# Designing a minibinder against an *Endozoicomonas* KOW domain protein

The target is a KOW domain-containing protein from the bacterium *Endozoicomonas*, or possibly one domain of it. KOW motifs are best known from ribosomal proteins and transcription factors. Every structure here is a prediction, and the binding verdicts rest on how the predicted interfaces score, not on any measurement.

Target sequence: MNYRDILETLKNASAFDLYRLSCAIDREMDRPEHIVSVQRQIRPGQIIRYFDGSTNREFEARVTKFGRTRLHVEHIEDGRRWRIPYYMVNLGGVDVSVSQHDKNKVITANDLSIGQPIGFYDRENQERSGVVERINQKSVSVRTETGRWRVAYCYLFPLIEGDTFEVAELISAEDNELP

The starting binder is a 74-residue, three-helix minibinder.

Starting binder: MTNEEKKEKLEKLLKYARRQKKRAQYRVSDDNYDQVIEIMKALGMNPDKEADFQDLVNELIDKVLLLIAKIDSQ

Predicted starting complex, target first:
Amino acid sequence: MNYRDILETLKNASAFDLYRLSCAIDREMDRPEHIVSVQRQIRPGQIIRYFDGSTNREFEARVTKFGRTRLHVEHIEDGRRWRIPYYMVNLGGVDVSVSQHDKNKVITANDLSIGQPIGFYDRENQERSGVVERINQKSVSVRTETGRWRVAYCYLFPLIEGDTFEVAELISAEDNELP
Amino acid sequence: MTNEEKKEKLEKLLKYARRQKKRAQYRVSDDNYDQVIEIMKALGMNPDKEADFQDLVNELIDKVLLLIAKIDSQ
């Protein structure tokens, strides 16, 4: 498969064609044979590369466990543990570079809440994090330890570790199913 | 805690859960997985600790919507 030729073809496709192709791709990706195929090509402890579309980045990680639907990995850079879909594993060494206009397009204003932890890339392409302070039409104001940043949506990425919910306030909520 | 306060907290939880559902289409950290498990336990659910994250989050969303609907029916 020549990935670059396919991308060029897609640039000329209609919105309807893109929708139909998306549906077809989703159907093929749901086939469980792909999980088995990836599992046969890797071993626990092996270093693999995978692509995360939400951050539009490739990562290097060690395989720790084969889950039924997700591969458990540990990042080489920081030792953090993740569970990734098997289709994210780049076994063929495919060049996953994409144009910058495709970066982080999965985050929109509707995905955000004020007070939410969020990650972003600065002008030097360094990862930073903070709390969503204001949601504007073209950008998001993010409060960090060093000040306030105005970040275009394409530079945002989800920050899971800070996106929590305080459950203690709900423990005392009585079940409305009481007799 | 009043029903209005309970509903407000449940609606915040619903927003959180919907963000996790969207995240389930990508990678999920172990910390995030464990957080959802803790929330489900706090709601009196019995989550399968080996279940897929998307299934857990869908179950959580369904539970929160049920709880909100019960408050609205009072």

The site has two halves. One is a strand surface with aromatic residues (Y50, F59, W82) beside D52 and a run of arginines (R68, R70, R81, R83). The other mixes acidic residues (E161, D163, E169) with greasy ones (F165, L170). In the starting model, binder helix 1 lies along the acidic half, while the loop after it and the start of helix 2 meet the strands.

Each round places mutations on the parent, the best design so far. A variant replaces the parent only if it is predicted to bind better. No round tests a mutation alone, so credit and blame are usually shared.

## R23S, Y26A and E50A

How does this triple mutant rank against the parent? Below it, by prediction. On helix 1, R23 has a salt bridge with target D163, and S23 keeps only the packing on I160. In the next loop, Y26 packs on G53, S54, M88 and V106; A26 retains just its backbone hydrogen bond to R70. E50, in a later loop, loses its salt bridge with K65. Two lost charge pairs probably contribute, though the round can't divide the blame. The parent stays.

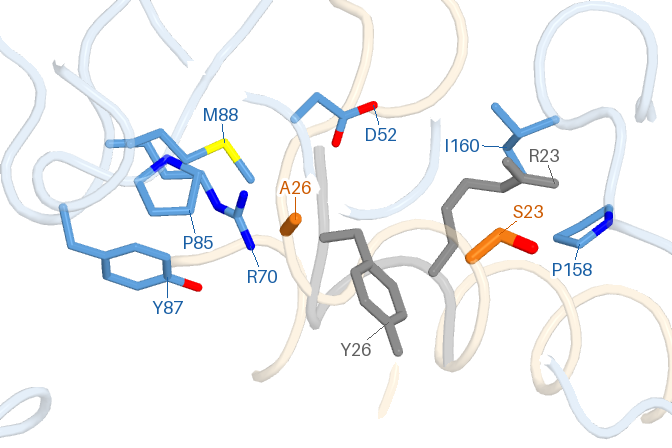
R23S and Y26A near target residues R70, M88 and I160, with the old side chains in gray, the new ones in orange and the target in blue. The close-ups each come from a single predicted structure, whose polar contacts are dashed; the discussion ignores those that don't recur across predictions.

## L13Y and R27F

What do these two do to predicted binding? The effect is strongly negative. L13, on helix 1, packs on F165 and L170. R27, in the loop after that helix, hydrogen-bonds to Y50, pairs with D52 and packs on F59 and W82. The variant's complex isn't predicted reliably, so its new contacts can't be read. Phenylalanine could still stack on aromatics, but it has no charge to offer D52, a likely part of the loss. The parent stays.

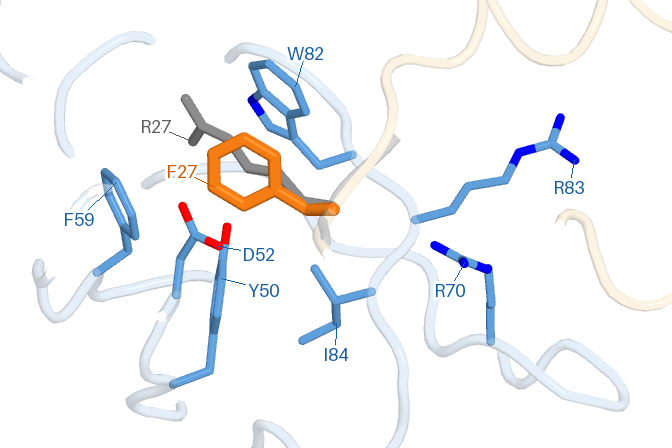
R27F near target residues Y50, D52, F59 and W82.

## M1D, K6H and K22V

Is this variant expected to keep, gain or lose binding? To lose some. M1, at the chain start, and K6, early in helix 1, only graze S172 and A173. K22, further along the helix, has a salt bridge with D111 that valine cannot make, which may explain part of the drop. With no dependable model of the variant, that is as far as the contacts go. The parent stays.

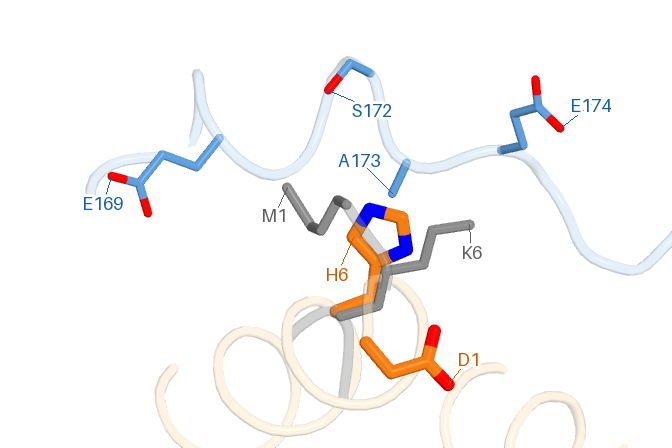
M1D and K6H near target residues S172 and A173, with the variant laid onto the earlier design's pose.

## Y26T and Y33F

Where does this pair rank? About level with the parent, by prediction. T26 gives up most of the tyrosine's packing but still touches S54 and keeps the backbone hydrogen bond to R70. On helix 2, F33 packs on R83 just as Y33 did, so the ring seems to matter more there than its hydroxyl. Why losing so much contact at 26 costs so little isn't clear from the model. A tie changes nothing: the parent stays.

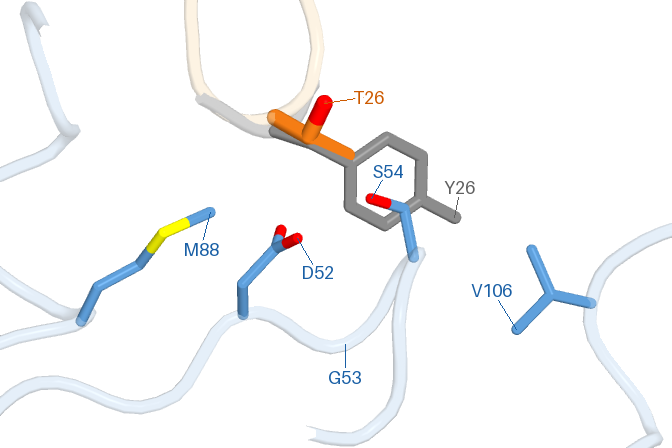
Y26T near target residues G53, S54, M88 and V106.

## K22R and F53K

What is the effect on predicted binding? Negative, and large. K22R preserves the positive charge facing D111, so charge loss can't be the explanation at that position. F53, at the start of helix 3, barely reaches R70; a lysine there would bring like charge towards an arginine, a possible problem. The complex isn't predicted with confidence, and the contacts don't account for so big a fall. The parent stays.

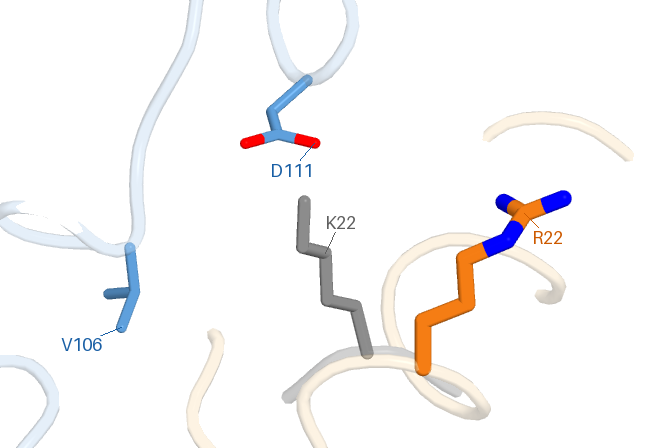
K22R near target residues V106 and D111, with the variant laid onto the earlier design's pose.

## K12R and Q35N

Does this pair keep, gain or lose binding? It is expected to gain. On helix 1, K12 merely brushes F165, whereas R12 forms a salt bridge with E169. On helix 2, the shorter N35 loses Q35's packing on T164 and its hydrogen bond to the backbone of F165. The new charge pair plausibly outweighs that loss, though the two mutations were never separated. This variant becomes the parent, carrying R12 and N35 forward.

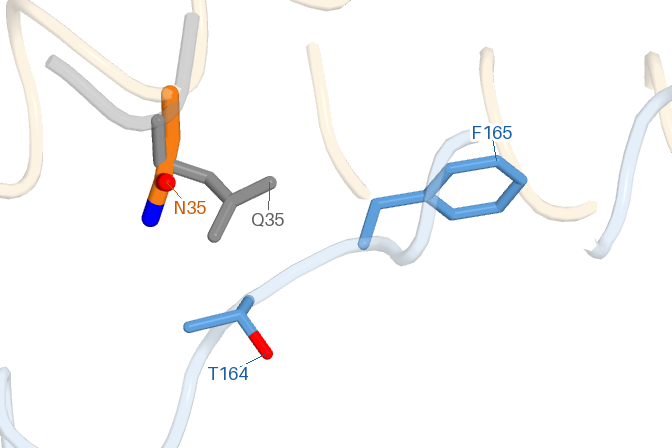
Q35N near target residues T164 and F165.

## Y16Q, K22E and E50Y

How does this triple rank against the new parent? Far below it, by prediction. Y16, midway along helix 1, packs on D163, T164 and F165, and glutamine has no ring to replace that surface. K22E puts a negative charge opposite D111, where lysine had a salt bridge. E50 was only lightly in contact with K65 and R68. The charge reversal is a likely contributor, but no reliable pose exists to confirm it. The parent stays.

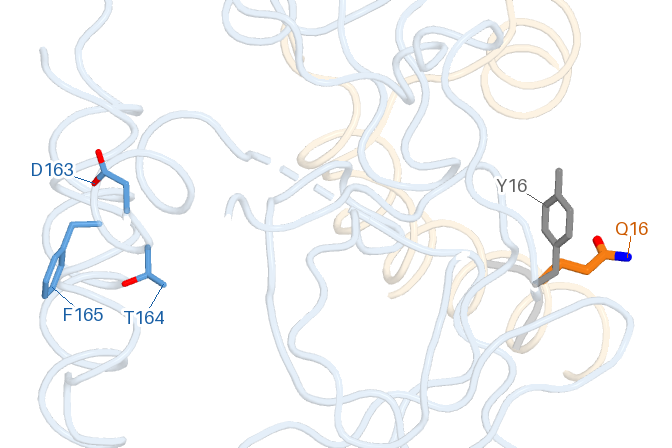
Y16Q near target residues D163, T164 and F165.

## R27S, D30E and K63H

What is the effect on predicted binding? Strongly negative. S27 still hydrogen-bonds to D52 and touches W82 and I84, but the salt bridge with D52 and the contacts with Y50 and F59 are gone. At the start of helix 2, E30 keeps D30's backbone pairing with R81 and its salt bridge with R83. K63, on helix 3, touches nothing before or after. The small, neutral serine is therefore the likeliest weak point. The parent stays.

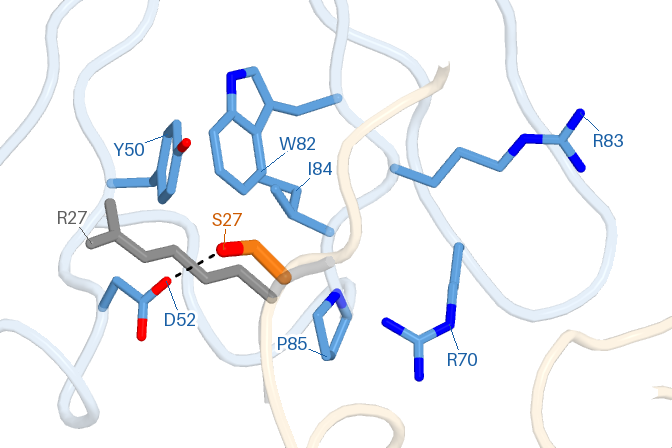
R27S near target residues Y50, D52, W82 and I84.

## D30E and Y33W

Is binding expected to hold, rise or fall? To fall. E30 again keeps its salt bridge with R83, and W33 packs on both R70 and R83. Yet the whole pose shifts, and R23 loses its salt bridge with D163. Perhaps the bulkier tryptophan forces that movement; its extra local contact doesn't bring a better prediction. The parent stays.

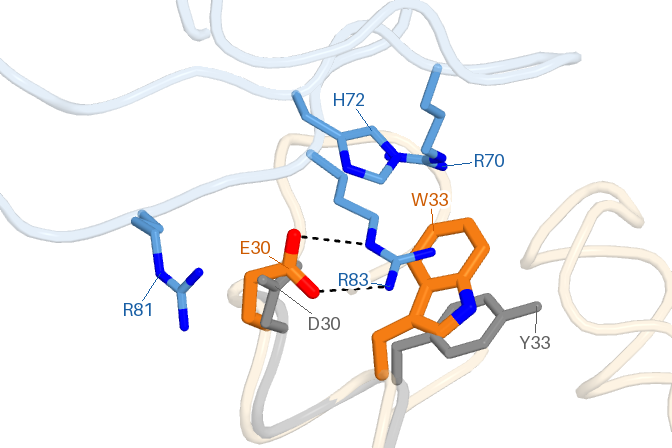
D30E and Y33W near target residues R70, H72, R81 and R83.

## K15V, R23N and E38L

Where does this triple rank? Below the parent, by prediction. On helix 1, K15 loses its hydrogen bond to the backbone of L112, and R23 loses its salt bridge with D163. E38, on helix 2, had only a faint contact with V167. None of the three new side chains holds the target steadily, and the shifted pose also costs R12 its link to E169. Neutral replacements for two basic residues suit this acidic stretch poorly, it seems. The parent stays.

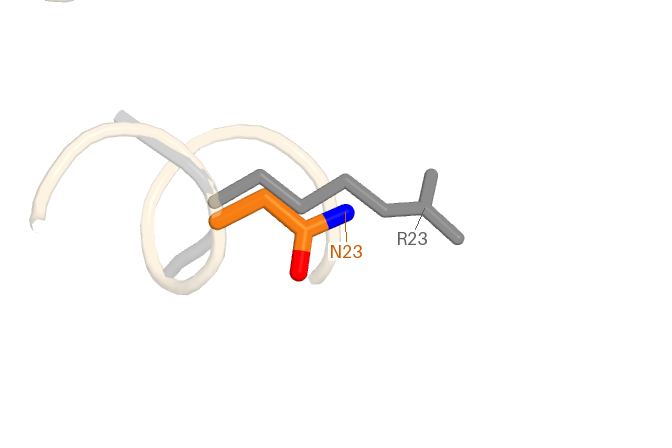
R23N, with the old binder laid onto the new pose; no target residue is close enough to be drawn.

## R19K, I39F and L67W

What is the effect on predicted binding? Negative. R19, on helix 1, hydrogen-bonds to S113, packs on Q116 and pairs with D163; K19 keeps only a slight contact with E161. On helix 2, F39 moves from F165 to V167. On helix 3, W67 newly packs on N176 and L178. That added greasy contact evidently doesn't make up for the rest, perhaps because the D163 salt bridge is missing. The parent stays.

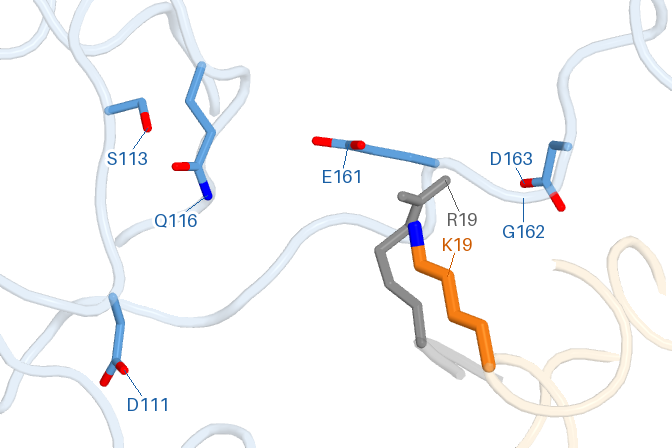
R19K near target residues S113, Q116, E161 and D163.

## K9G, L13F and D52E

Is this variant expected to keep, gain or lose binding? To lose some. G9 drops a light contact with E169, and F13 swaps F165 for L170 and I171. In the loop before helix 3, E52 gains hydrogen bonds around R68 and T69 but loses D52's salt bridge with R70. The pose shifts and R12 no longer pairs with E169, so weaker charge pairing may underlie the result. The parent stays.

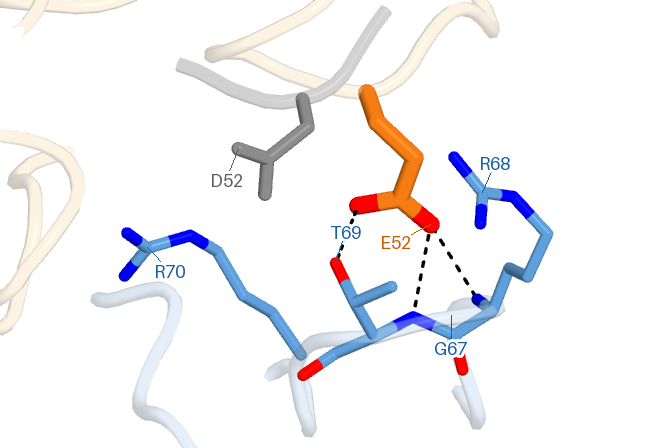
D52E near target residues R68, T69 and R70.

## Q25K, D30E and D31G

How does this triple rank? Far above the parent, by prediction. At the end of helix 1, Q25 barely meets Y87 and M88, while K25 forms a salt bridge with D26. E30 keeps its ties to R81 and R83, and G31 sits lightly against E124, N125 and Q126. The new charge pair with D26 is a plausible source of the gain, but the three mutations arrived together. D30E had also appeared in two losing rounds, so it is no guarantee by itself. This variant becomes the parent.

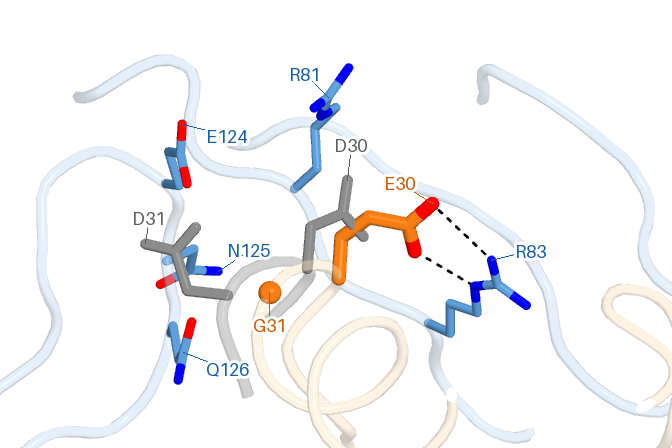
D30E and D31G near target residues R81, R83, E124 and Q126.

## Y16H, K25E and D55E

What is the effect on predicted binding? Negative, and large. H16 loses all of Y16's packing on D163, T164 and F165. E25 keeps its backbone hydrogen bond to Y87 but sets a negative charge near D26. On helix 3, E55 loses D55's salt bridge with R68, although the charge is unchanged. Like charges at 25 probably hurt, alongside the other losses. The parent stays.

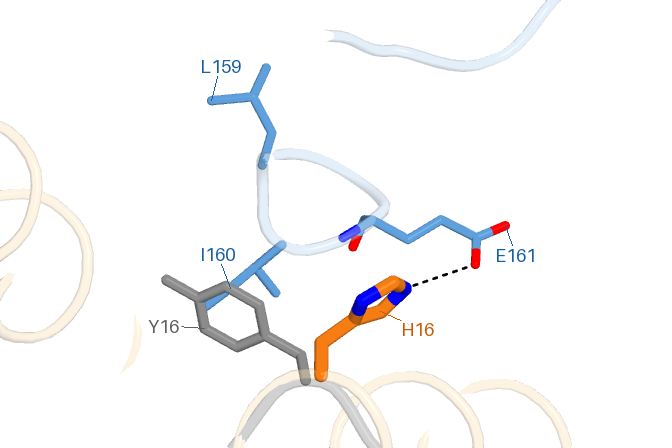
Y16H near target residues L159, I160 and E161, with the old binder laid onto the new pose.

## Q20E, Y33E and D55Y

Does this variant keep, gain or lose binding? It is likely to lose a great deal. Q20, on helix 1, hydrogen-bonds to the backbone of G162 and D163, and a glutamate there brings negative charge close to D163. Y33 packs on and hydrogen-bonds to R83, while D55 pairs with R68. Repulsion at position 20 is one reasonable suspect, but no trustworthy pose emerges to test it. The parent stays.

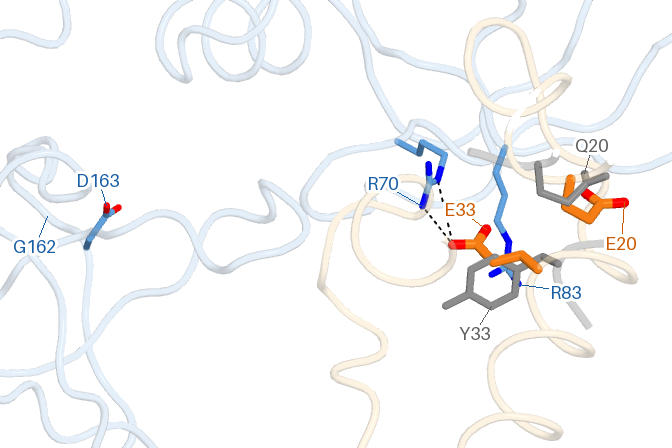
Q20E and Y33E near target residues R83, G162 and D163.

## Q20R and A42K

Where does this last pair rank? Far below the parent, by prediction. R20 has the charge to suit D163, yet replaces a glutamine already bonded to the backbone there. A42, on helix 2, lies lightly against V167, L170 and L178, where a charged lysine is a poor match for greasy neighbors. That may be the larger problem, though the complex isn't modelled reliably. The parent stays, and is the overall best.

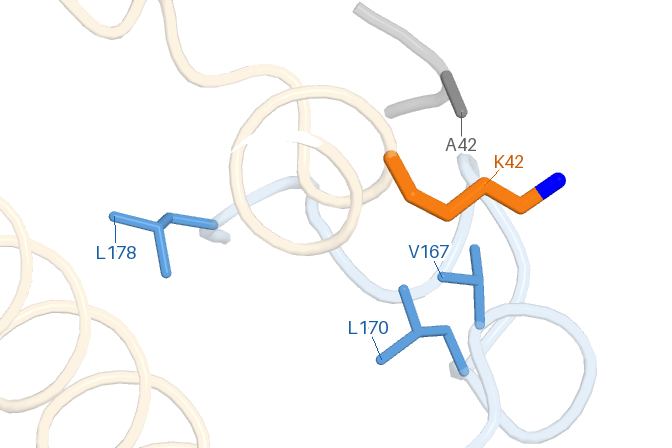
A42K near target residues V167, L170 and L178.

## The final design

The best design carries K12R, Q25K, D30E, D31G and Q35N, and is predicted to bind far better than the starting binder.

Final binder: MTNEEKKEKLERLLKYARRQKKRAKYRVSEGNYDNVIEIMKALGMNPDKEADFQDLVNELIDKVLLLIAKIDSQ

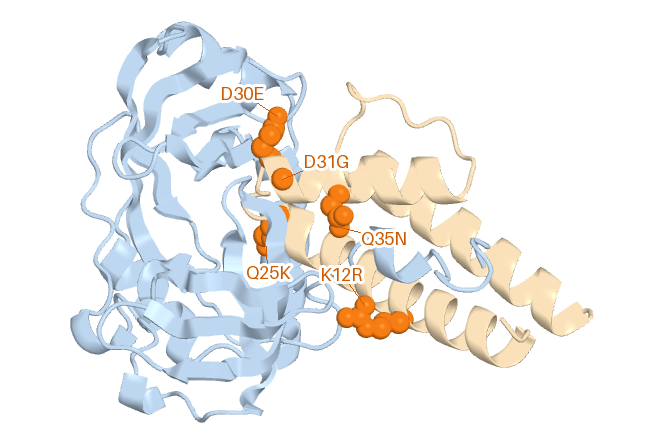
The whole final complex, with the target in pale blue, the binder in pale orange and the side chains that differ from the start as orange spheres.

## What this target wants from a binder

Along helix 1, the predictions favor positive charge facing the target's acids: R12 for E169, R19 and R23 for D163, K25 for D26. Every round that replaced R19 or R23 fell. Between them, Y16 supplies an aromatic face for F165 and Q20 a neutral hydrogen-bonding side chain; both changes tried at each came in rounds with large predicted losses.

In the loop, R27 looks central, combining charge for D52 with packing among Y50, F59 and W82. Y26 seems more negotiable, since a round with threonine there came out level. On helix 2, an acid at 30 meets R83, and an aromatic of moderate size at 33 packs on it: phenylalanine appeared in a level round, tryptophan and glutamate in losing ones. Acids at 50, 52 and 55 face K65, R70 and R68, though the final model shows D52 bonded to T69 instead.

The greasy patch around F165 and L170 favors L13, and probably a small, uncharged residue at 42. The things to avoid are acids facing D26, D111 or D163, and the assumption that more contact means better binding: added tryptophans gained surface in rounds that still lost. Because mutations always came in groups, these are leanings for single-mutation tests to check, not settled rules.